Engineer: The target is a cytochrome b5 heme-binding domain-containing protein from leotiomyceta: MDYVEQRMAEQAARYTPRTLLPFDGRDGRQVYLAVRGRVFDVSSGRNFYGPGGPYENFAGRDASRGLACGSFDEDMLTKDLDGPLDTLADLGPDELEALQGWEERFSEKYDVVGRLVAVADFDAAAADSKSE

The starting design is a 64-residue minibinder: MSEEEIERLFEEDGEDIIKFLRKRGGEQALRAADFLEEMRREELLEEYSEPFLIAKHYYMRNRQ

The two are predicted to dock like this:
């Protein structure tokens, strides 16, 4: 196994809402969250996003809608972890501008460790690779 | 945003944001209020600027 190939595969990780969920800072795990389809390692912000933190609700989750809309409501989080991603298609210009600002801020402070994808898209990519 | 700008924003809105969070209630909002009060008490604005900015966004969205 080529060391370079292994490292590149590990850095190009894809997460579904379900496989992202365990990265919530419990049991010594890193804290990850997604903003606009990018998965950030926010472990350096564990005091904010980890267990007991003020924004623990985002740990292991797609934080896009909550950050865009400015809401703690559970409705902001993906309910069906095996279903489609939140398209954010209903958000207005002010929410989208806010979300872009949050994504930029996260990009300046935290490492991107992968992409958030729906289960259907993850499975479709695997099927394409296999059939080709 | 500079540390001086964050300090100015906290001086302007910090008390009202904390009151908003405590009035809203719920586990996450109360934790956020506690963090902001610690930030004020311990003068840790730079370290806690990110949780403050998130809370301020929530407050501004609900002020209207």
């Amino acid at each position: 196994m080529d060391y370079v190939e292994q490292r590149m595969a590990e850095q190009a990780a894809r997460y579904t809402p379900r496989t992202l969920l365990p990265f919530d800072g419990r049991d010594g795990r890193q804290v990850y969250l997604a903003v606009r389809g990018r998965v950030f390692d926010v472990s350096s912000g564990r005091n904010f996003y980890g267990p007991g933190g003020p924004y623990e609700n985002f740990a292991g989750r797609d934080a896009s809608r909550g950050l865009a809309c400015g809401s703690f409501d559970e409705d902001m989080l993906t309910k069906d972890l095996d279903g489609p991603l939140d398209t954010l298609a209903d958000l207005g210009p002010d929410e989208l501008e806010a979300l872009q600002g949050w994504e930029e801020r996260f990009s300046e402070k935290y490492d991107v460790v992968g992409r958030l994808v729906a289960v259907a898209d993850f499975d479709a990519a695997a099927a394409d690779s296999k059939s080709e | 945003m500079s540390e001086e700008e964050i300090e100015r924003l906290f001086e302007e809105d910090g008390e009202d944001i904390i009151k908003f969070l405590r009035k809203r209630g719920g586990e996450q909002a109360l934790r956020a209020a506690d963090f902001l009060e610690e930030m004020r008490r311990e003068e840790l604005l730079e370290e806690y600027s990110e949780p403050f900015l998130i809370a301020k966004h929530y407050y501004m969205r609900n002020r209207q």

Where does it sit?

Analyst: Every structure and binding outcome here is a prediction, not a measurement. The binder's second and third helices cover the target's aromatic Phe48, Tyr49, Tyr55, Phe72 and Trp102, with charged Glu56, Asp73 and Lys109 nearby. Each trial is compared with the baseline, the best design so far.

Engineer: What does R31A+Y48L+S49T do?

Analyst: It underperforms badly in silico, with no reliable placement on the target. Alanine cannot keep binder Arg31's salt bridge to target Glu56, and leucine replaces the Tyr48 ring that lay against target Phe48. Either loss could matter, while binder Ser49 was peripheral.

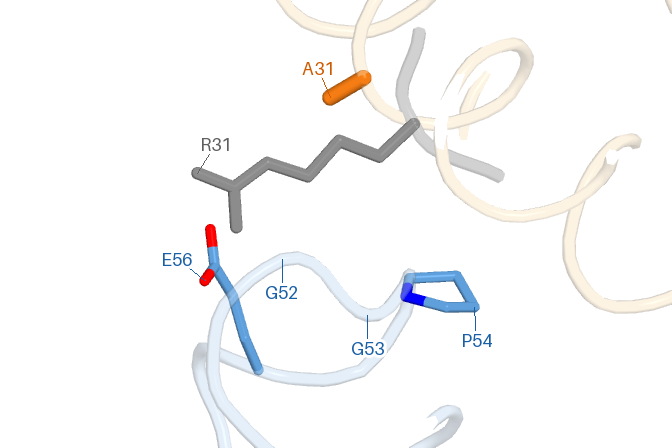
R31A near target Gly53 and Glu56, with the old side chain gray, the new one orange and target residues blue. Each close-up shows one of several predicted models, with close polar atoms joined by dashes; the discussion ignores those that don't recur across predictions.

Engineer: And Q28N+H57A+N62Y?

Analyst: Predicted affinity is higher, making this the baseline. Binder Tyr62 packs against and hydrogen-bonds to target Ser71, while neighboring Tyr58 gains a hydrogen bond to target Asp73. The shorter Asn28 trades a bond to the target's Glu56 backbone for packing on Pro54. Ala57 gives up histidine's backbone bonds and contact with target Trp102. Better engagement of the Ser71 loop may outweigh those losses, but no mutation is isolated.

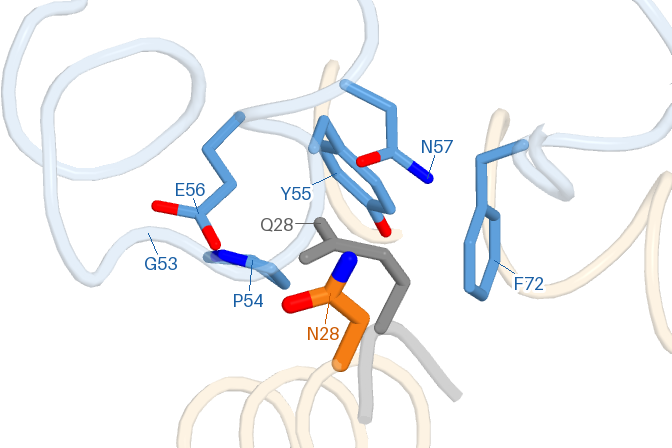
Q28N beside target Pro54, Glu56, Asn57 and Phe72.

Engineer: How does I54R+Y62Q fare?

Analyst: It is expected to hurt greatly, and the model cannot settle on a pose. Binder Ile54 sat among target Tyr49, Tyr55, Leu67 and Trp102, a hydrophobic pocket where burying arginine's charge is probably costly. Binder position 62 also loses its ring.

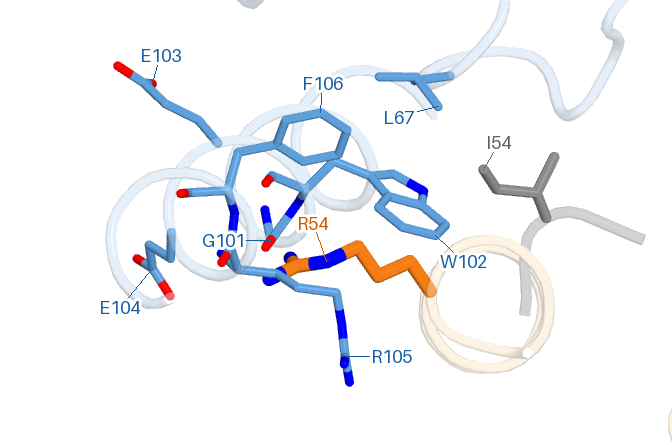
I54R overlaid on the earlier pose, near target Leu67 and Trp102.

Engineer: What about G14T+E27K+R63S?

Analyst: This outperforms in silico and is carried forward. Binder Lys27 forms a salt bridge with target Glu56, where glutamate had no stable contact. Positions 14 and 63 remain off the interface. Charge pairing is a plausible explanation, though replacing glycine could also steady the binder's first helix.

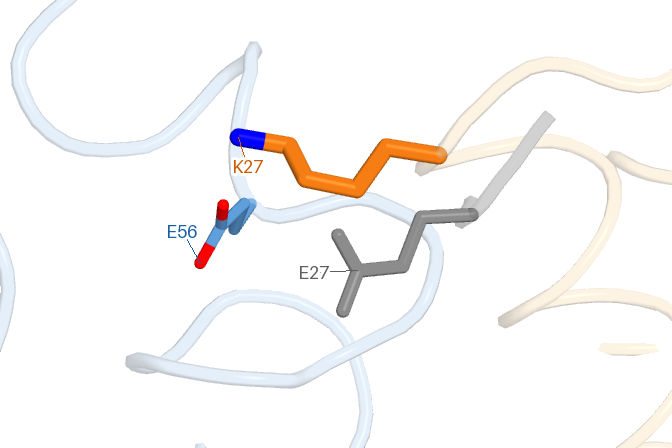
E27K with target Glu56.

Engineer: Does N28Y+R31Y+Y62F help or hurt?

Analyst: Predicted affinity is much lower. Binder Tyr28 reaches target Glu74 but loses asparagine's hydrogen bond to Asn57. Binder Tyr31 only grazes target Glu56, without the salt bridge. Phe62 still rests on target Ser71 but has no hydroxyl to bond with it. The added packing apparently cannot replace those polar links.

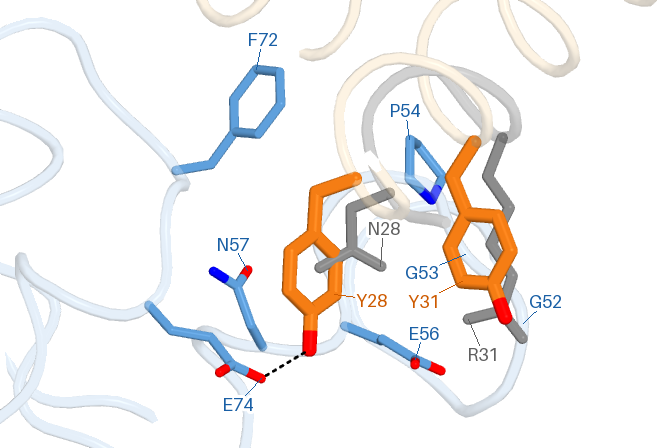
N28Y and R31Y near target Glu56, Asn57, Phe72 and Glu74.

Engineer: What happens with E50V+Y58H+R61K?

Analyst: It falls far below the baseline in silico. Binder Glu50 hydrogen-bonded to target Tyr49 and Tyr110 and paired with Lys109, whereas valine can only pack there. Binder His58 keeps target Gly70 and Phe72 but loses Asp73, while Lys61 preserves the bond to the target's Cys69 backbone. Positions 50 and 58 therefore look the likelier causes.

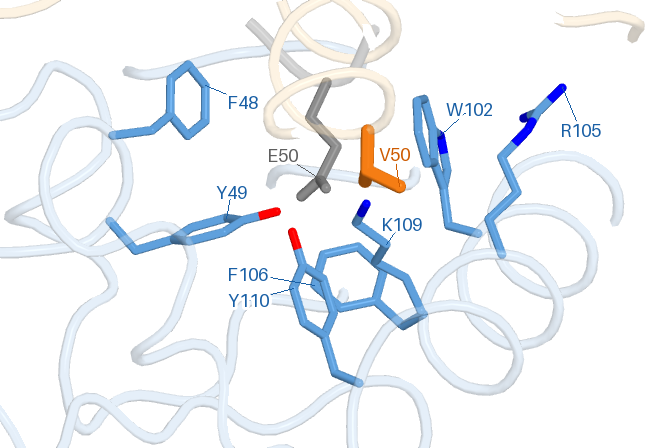
E50V among target Tyr49, Phe106, Lys109 and Tyr110.

Engineer: And F35H+Y58M+Y62F?

Analyst: These are expected to hurt considerably. Binder His35 retains target Phe48 but loses Asn47 and Pro54. Met58 cannot supply tyrosine's hydrogen bond to target Asp73, and Phe62 makes no lasting contact. Binder Ile54 also slips from target Leu67 and Phe72, suggesting a wider loosening.

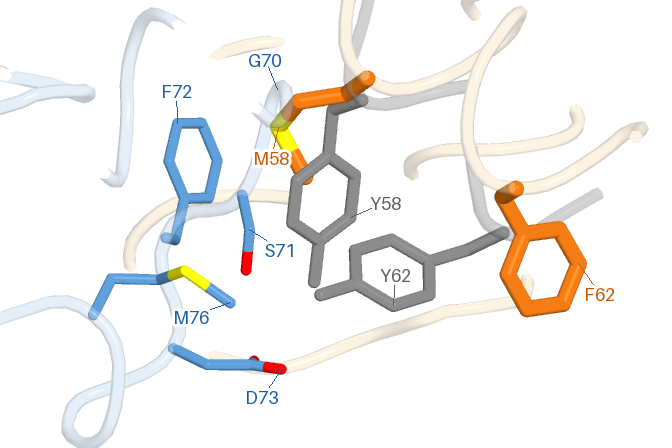
Y58M and Y62F beside target Ser71, Phe72 and Asp73.

Engineer: What does R31E+F35L+A57M give?

Analyst: Much lower predicted affinity, with no dependable pose. Glutamate at binder position 31 puts a negative charge where arginine paired with target Glu56, so repulsion is plausible. Leu35 removes the ring against target Phe48, and Met57 adds bulk near target Gly70. Their effects cannot be separated.

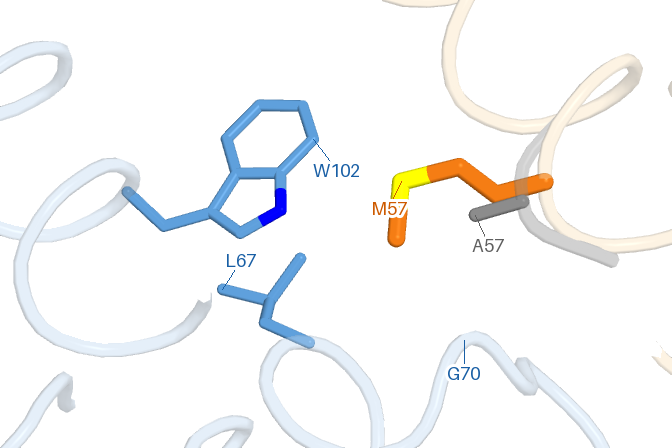
A57M superimposed on the earlier pose, near target Leu67, Gly70 and Trp102.

Engineer: How about F35N+Y48F+Y58L?

Analyst: It underperforms severely in silico, and its placement is uncertain. Small, polar asparagine seems a poor substitute for binder Phe35 against target Phe48 and Pro54. Leucine lacks the ring and hydroxyl that binder Tyr58 offered target Phe72 and Asp73. Y48F looks milder, since that residue's hydrogen bond to target Arg105 involved backbone.

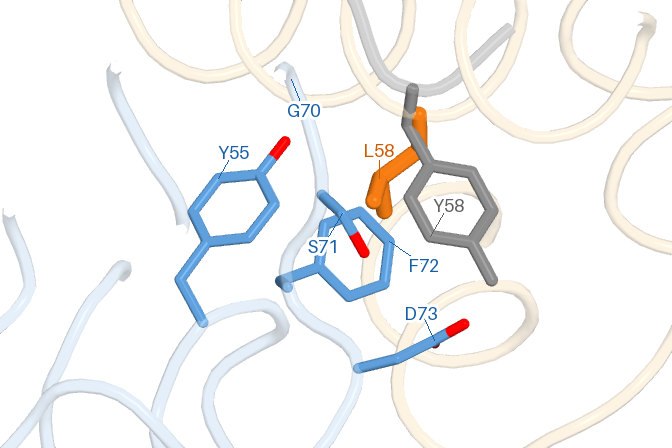
Y58L laid onto the earlier pose, by target Gly70, Phe72 and Asp73.

Engineer: What follows from N28Q+E50D+R61L?

Analyst: Predicted affinity drops sharply, and no convincing complex emerges. Aspartate keeps binder Glu50's charge but may be too short for target Tyr49, Tyr110 and Lys109. Leucine's side chain cannot hydrogen-bond to target Cys69 as Arg61 did. Gln28 restores the binder's starting residue, which was compatible with a pose.

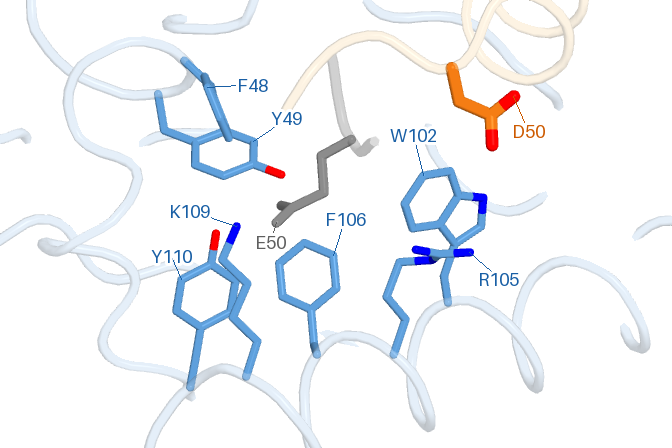
E50D overlaid on the earlier pose, near target Tyr49, Lys109 and Tyr110.

Engineer: And R24H+F35L+R61L?

Analyst: The combination is expected to hurt badly, leaving no trustworthy pose. Histidine, shorter and mostly neutral, is unlikely to keep binder Arg24's salt bridge to target Asp73. The leucines remove the ring on target Phe48 and the donor to Cys69, possibly weakening separate edges of the interface together.

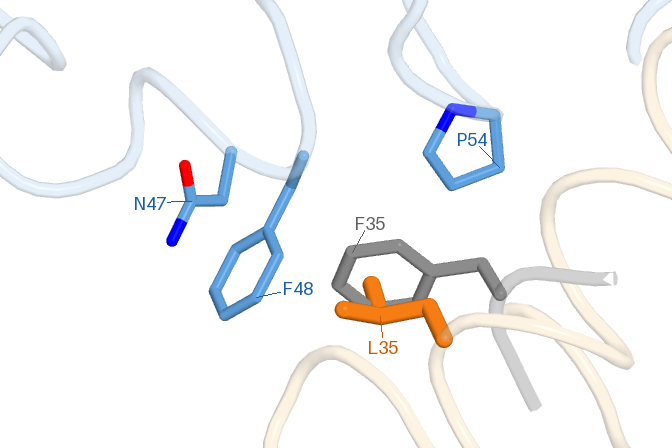
F35L with target Asn47, Phe48 and Pro54.

Engineer: Where does L21A+Y58L+Y62V land?

Analyst: Far behind the baseline in silico, without a reliable pose. Binder Leu21 only brushed target Phe72, though alanine might disturb the binder's own packing. Replacing both tyrosines removes the rings and hydroxyls facing target Ser71 and Asp73, the more direct explanation.

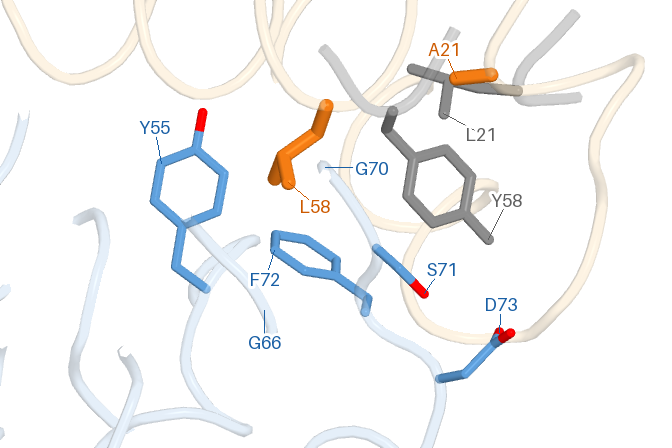
Y58L and L21A near target Ser71, Phe72 and Asp73.

Engineer: What about R61K+Y62H?

Analyst: Predicted affinity is lower. Binder Lys61 now just skims target Cys69, and His62 loses tyrosine's hydrogen bond to target Ser71. Binder Tyr58 also loses its backbone bond to target Gly70. Lysine kept the Cys69 bond in an earlier trial, so its effect seems to depend on its neighbors.

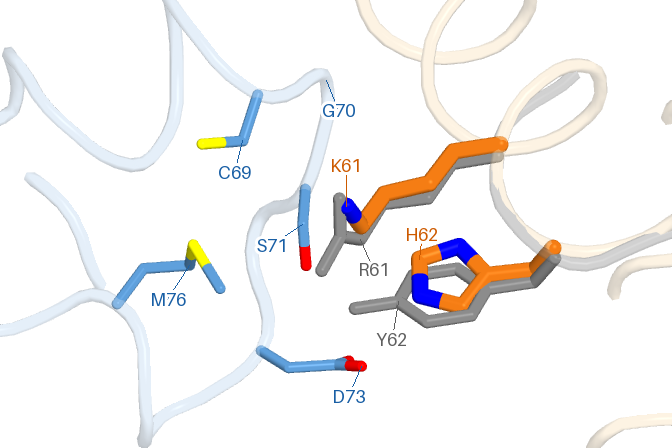
Y62H and R61K beside target Cys69, Gly70 and Ser71.

Engineer: How does F35H+E50M+Y58R compare?

Analyst: It underperforms by a wide margin in silico, with no clear docking position. Methionine cannot reproduce binder Glu50's salt bridge to target Lys109 and suits its tyrosine partners poorly. His35 and Arg58 put more polar groups against target Phe48 and Phe72. Any of these could contribute.

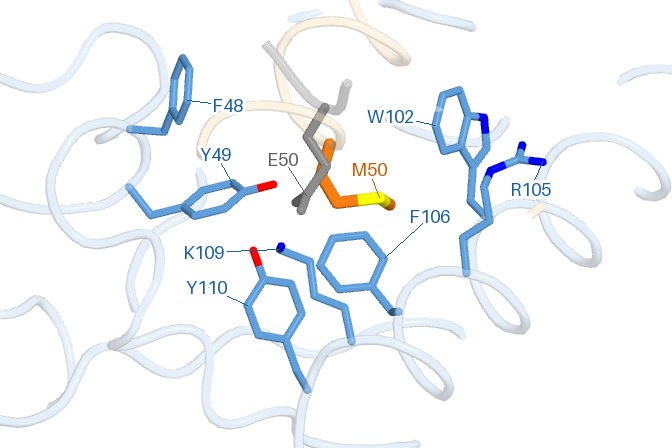
E50M superimposed on the earlier pose, near target Tyr49, Lys109 and Tyr110.

Engineer: And L9I+M39I?

Analyst: The pair is expected to help and becomes the baseline. Neither binder position touches the target consistently, before or after. Binder Asn28 and Arg31 gain packing on target Pro54, and Arg31 bonds to the Gly52 backbone, but Phe35 loses Pro54 and Asn28 its bond to Asn57. The contacts do not clearly explain the gain; altered packing within the binder might.

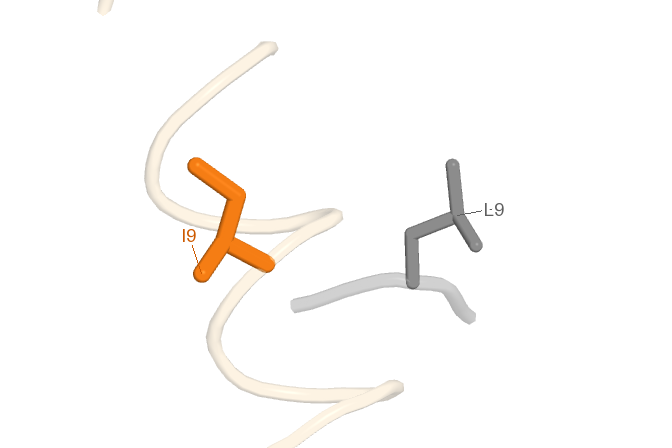
L9I with the old binder laid onto the new pose and no target residue close enough to draw.

Engineer: What does A29G+A32E+I54Y do?

Analyst: Predicted affinity is far lower, and the pose is unresolved. Tyrosine may overfill the target pocket that held binder Ile54. Glu32 adds bulk and charge near target Pro54, Tyr55 and Phe72, and Gly29 may weaken the binder's second helix.

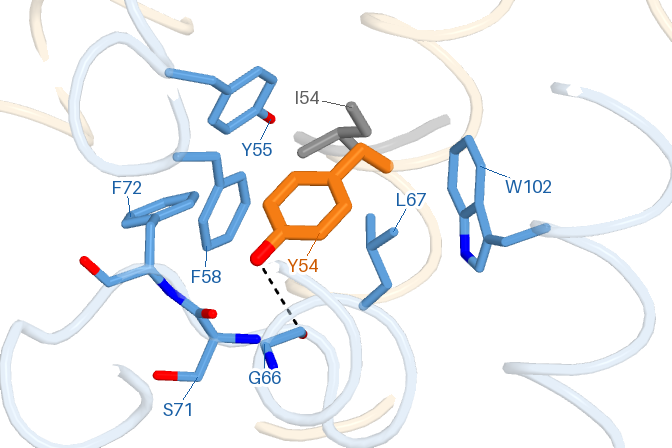
I54Y among target Tyr55, Leu67, Phe72 and Trp102.

Engineer: Which design is best overall?

Analyst: The one combining Q28N+H57A+N62Y, G14T+E27K+R63S and L9I+M39I. It far outperforms the start in silico, with a confidently modelled interface: MSEEEIERIFEEDTEDIIKFLRKRGGKNALRAADFLEEIRREELLEEYSEPFLIAKAYYMRYSQ

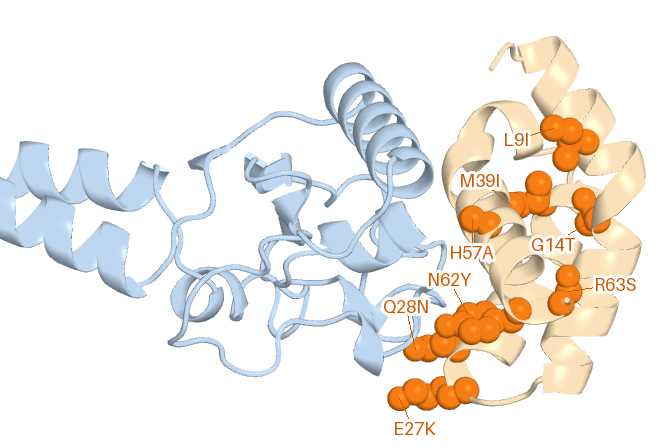
The final complex, with the target pale blue, the binder pale orange and side chains differing from the start as orange spheres.

Engineer: So what does this target want from a binder?

Analyst: The predictions favor a compact hydrophobic side chain, Ile54, in the target's Tyr49, Tyr55, Leu67 and Trp102 pocket, and aromatic rings at binder positions 35 and 48 against target Phe48. They favor tyrosines at 58 and 62, whose rings and hydroxyls suit the target's Ser71 to Asp73 loop, with Arg61 reaching the Cys69 backbone.

Around that core, they favor matched charges: binder Glu50 for target Lys109 and the nearby tyrosines, Lys27 and Arg31 for target Glu56, and Arg24 for target Asp73. Since mutations came in groups, each preference is an inference. The predictions argue against charge or extra bulk at binder position 54, a shorter or nonpolar residue at 50, losing the positive charge at 31, and stripping the rings or hydroxyls from 58 and 62.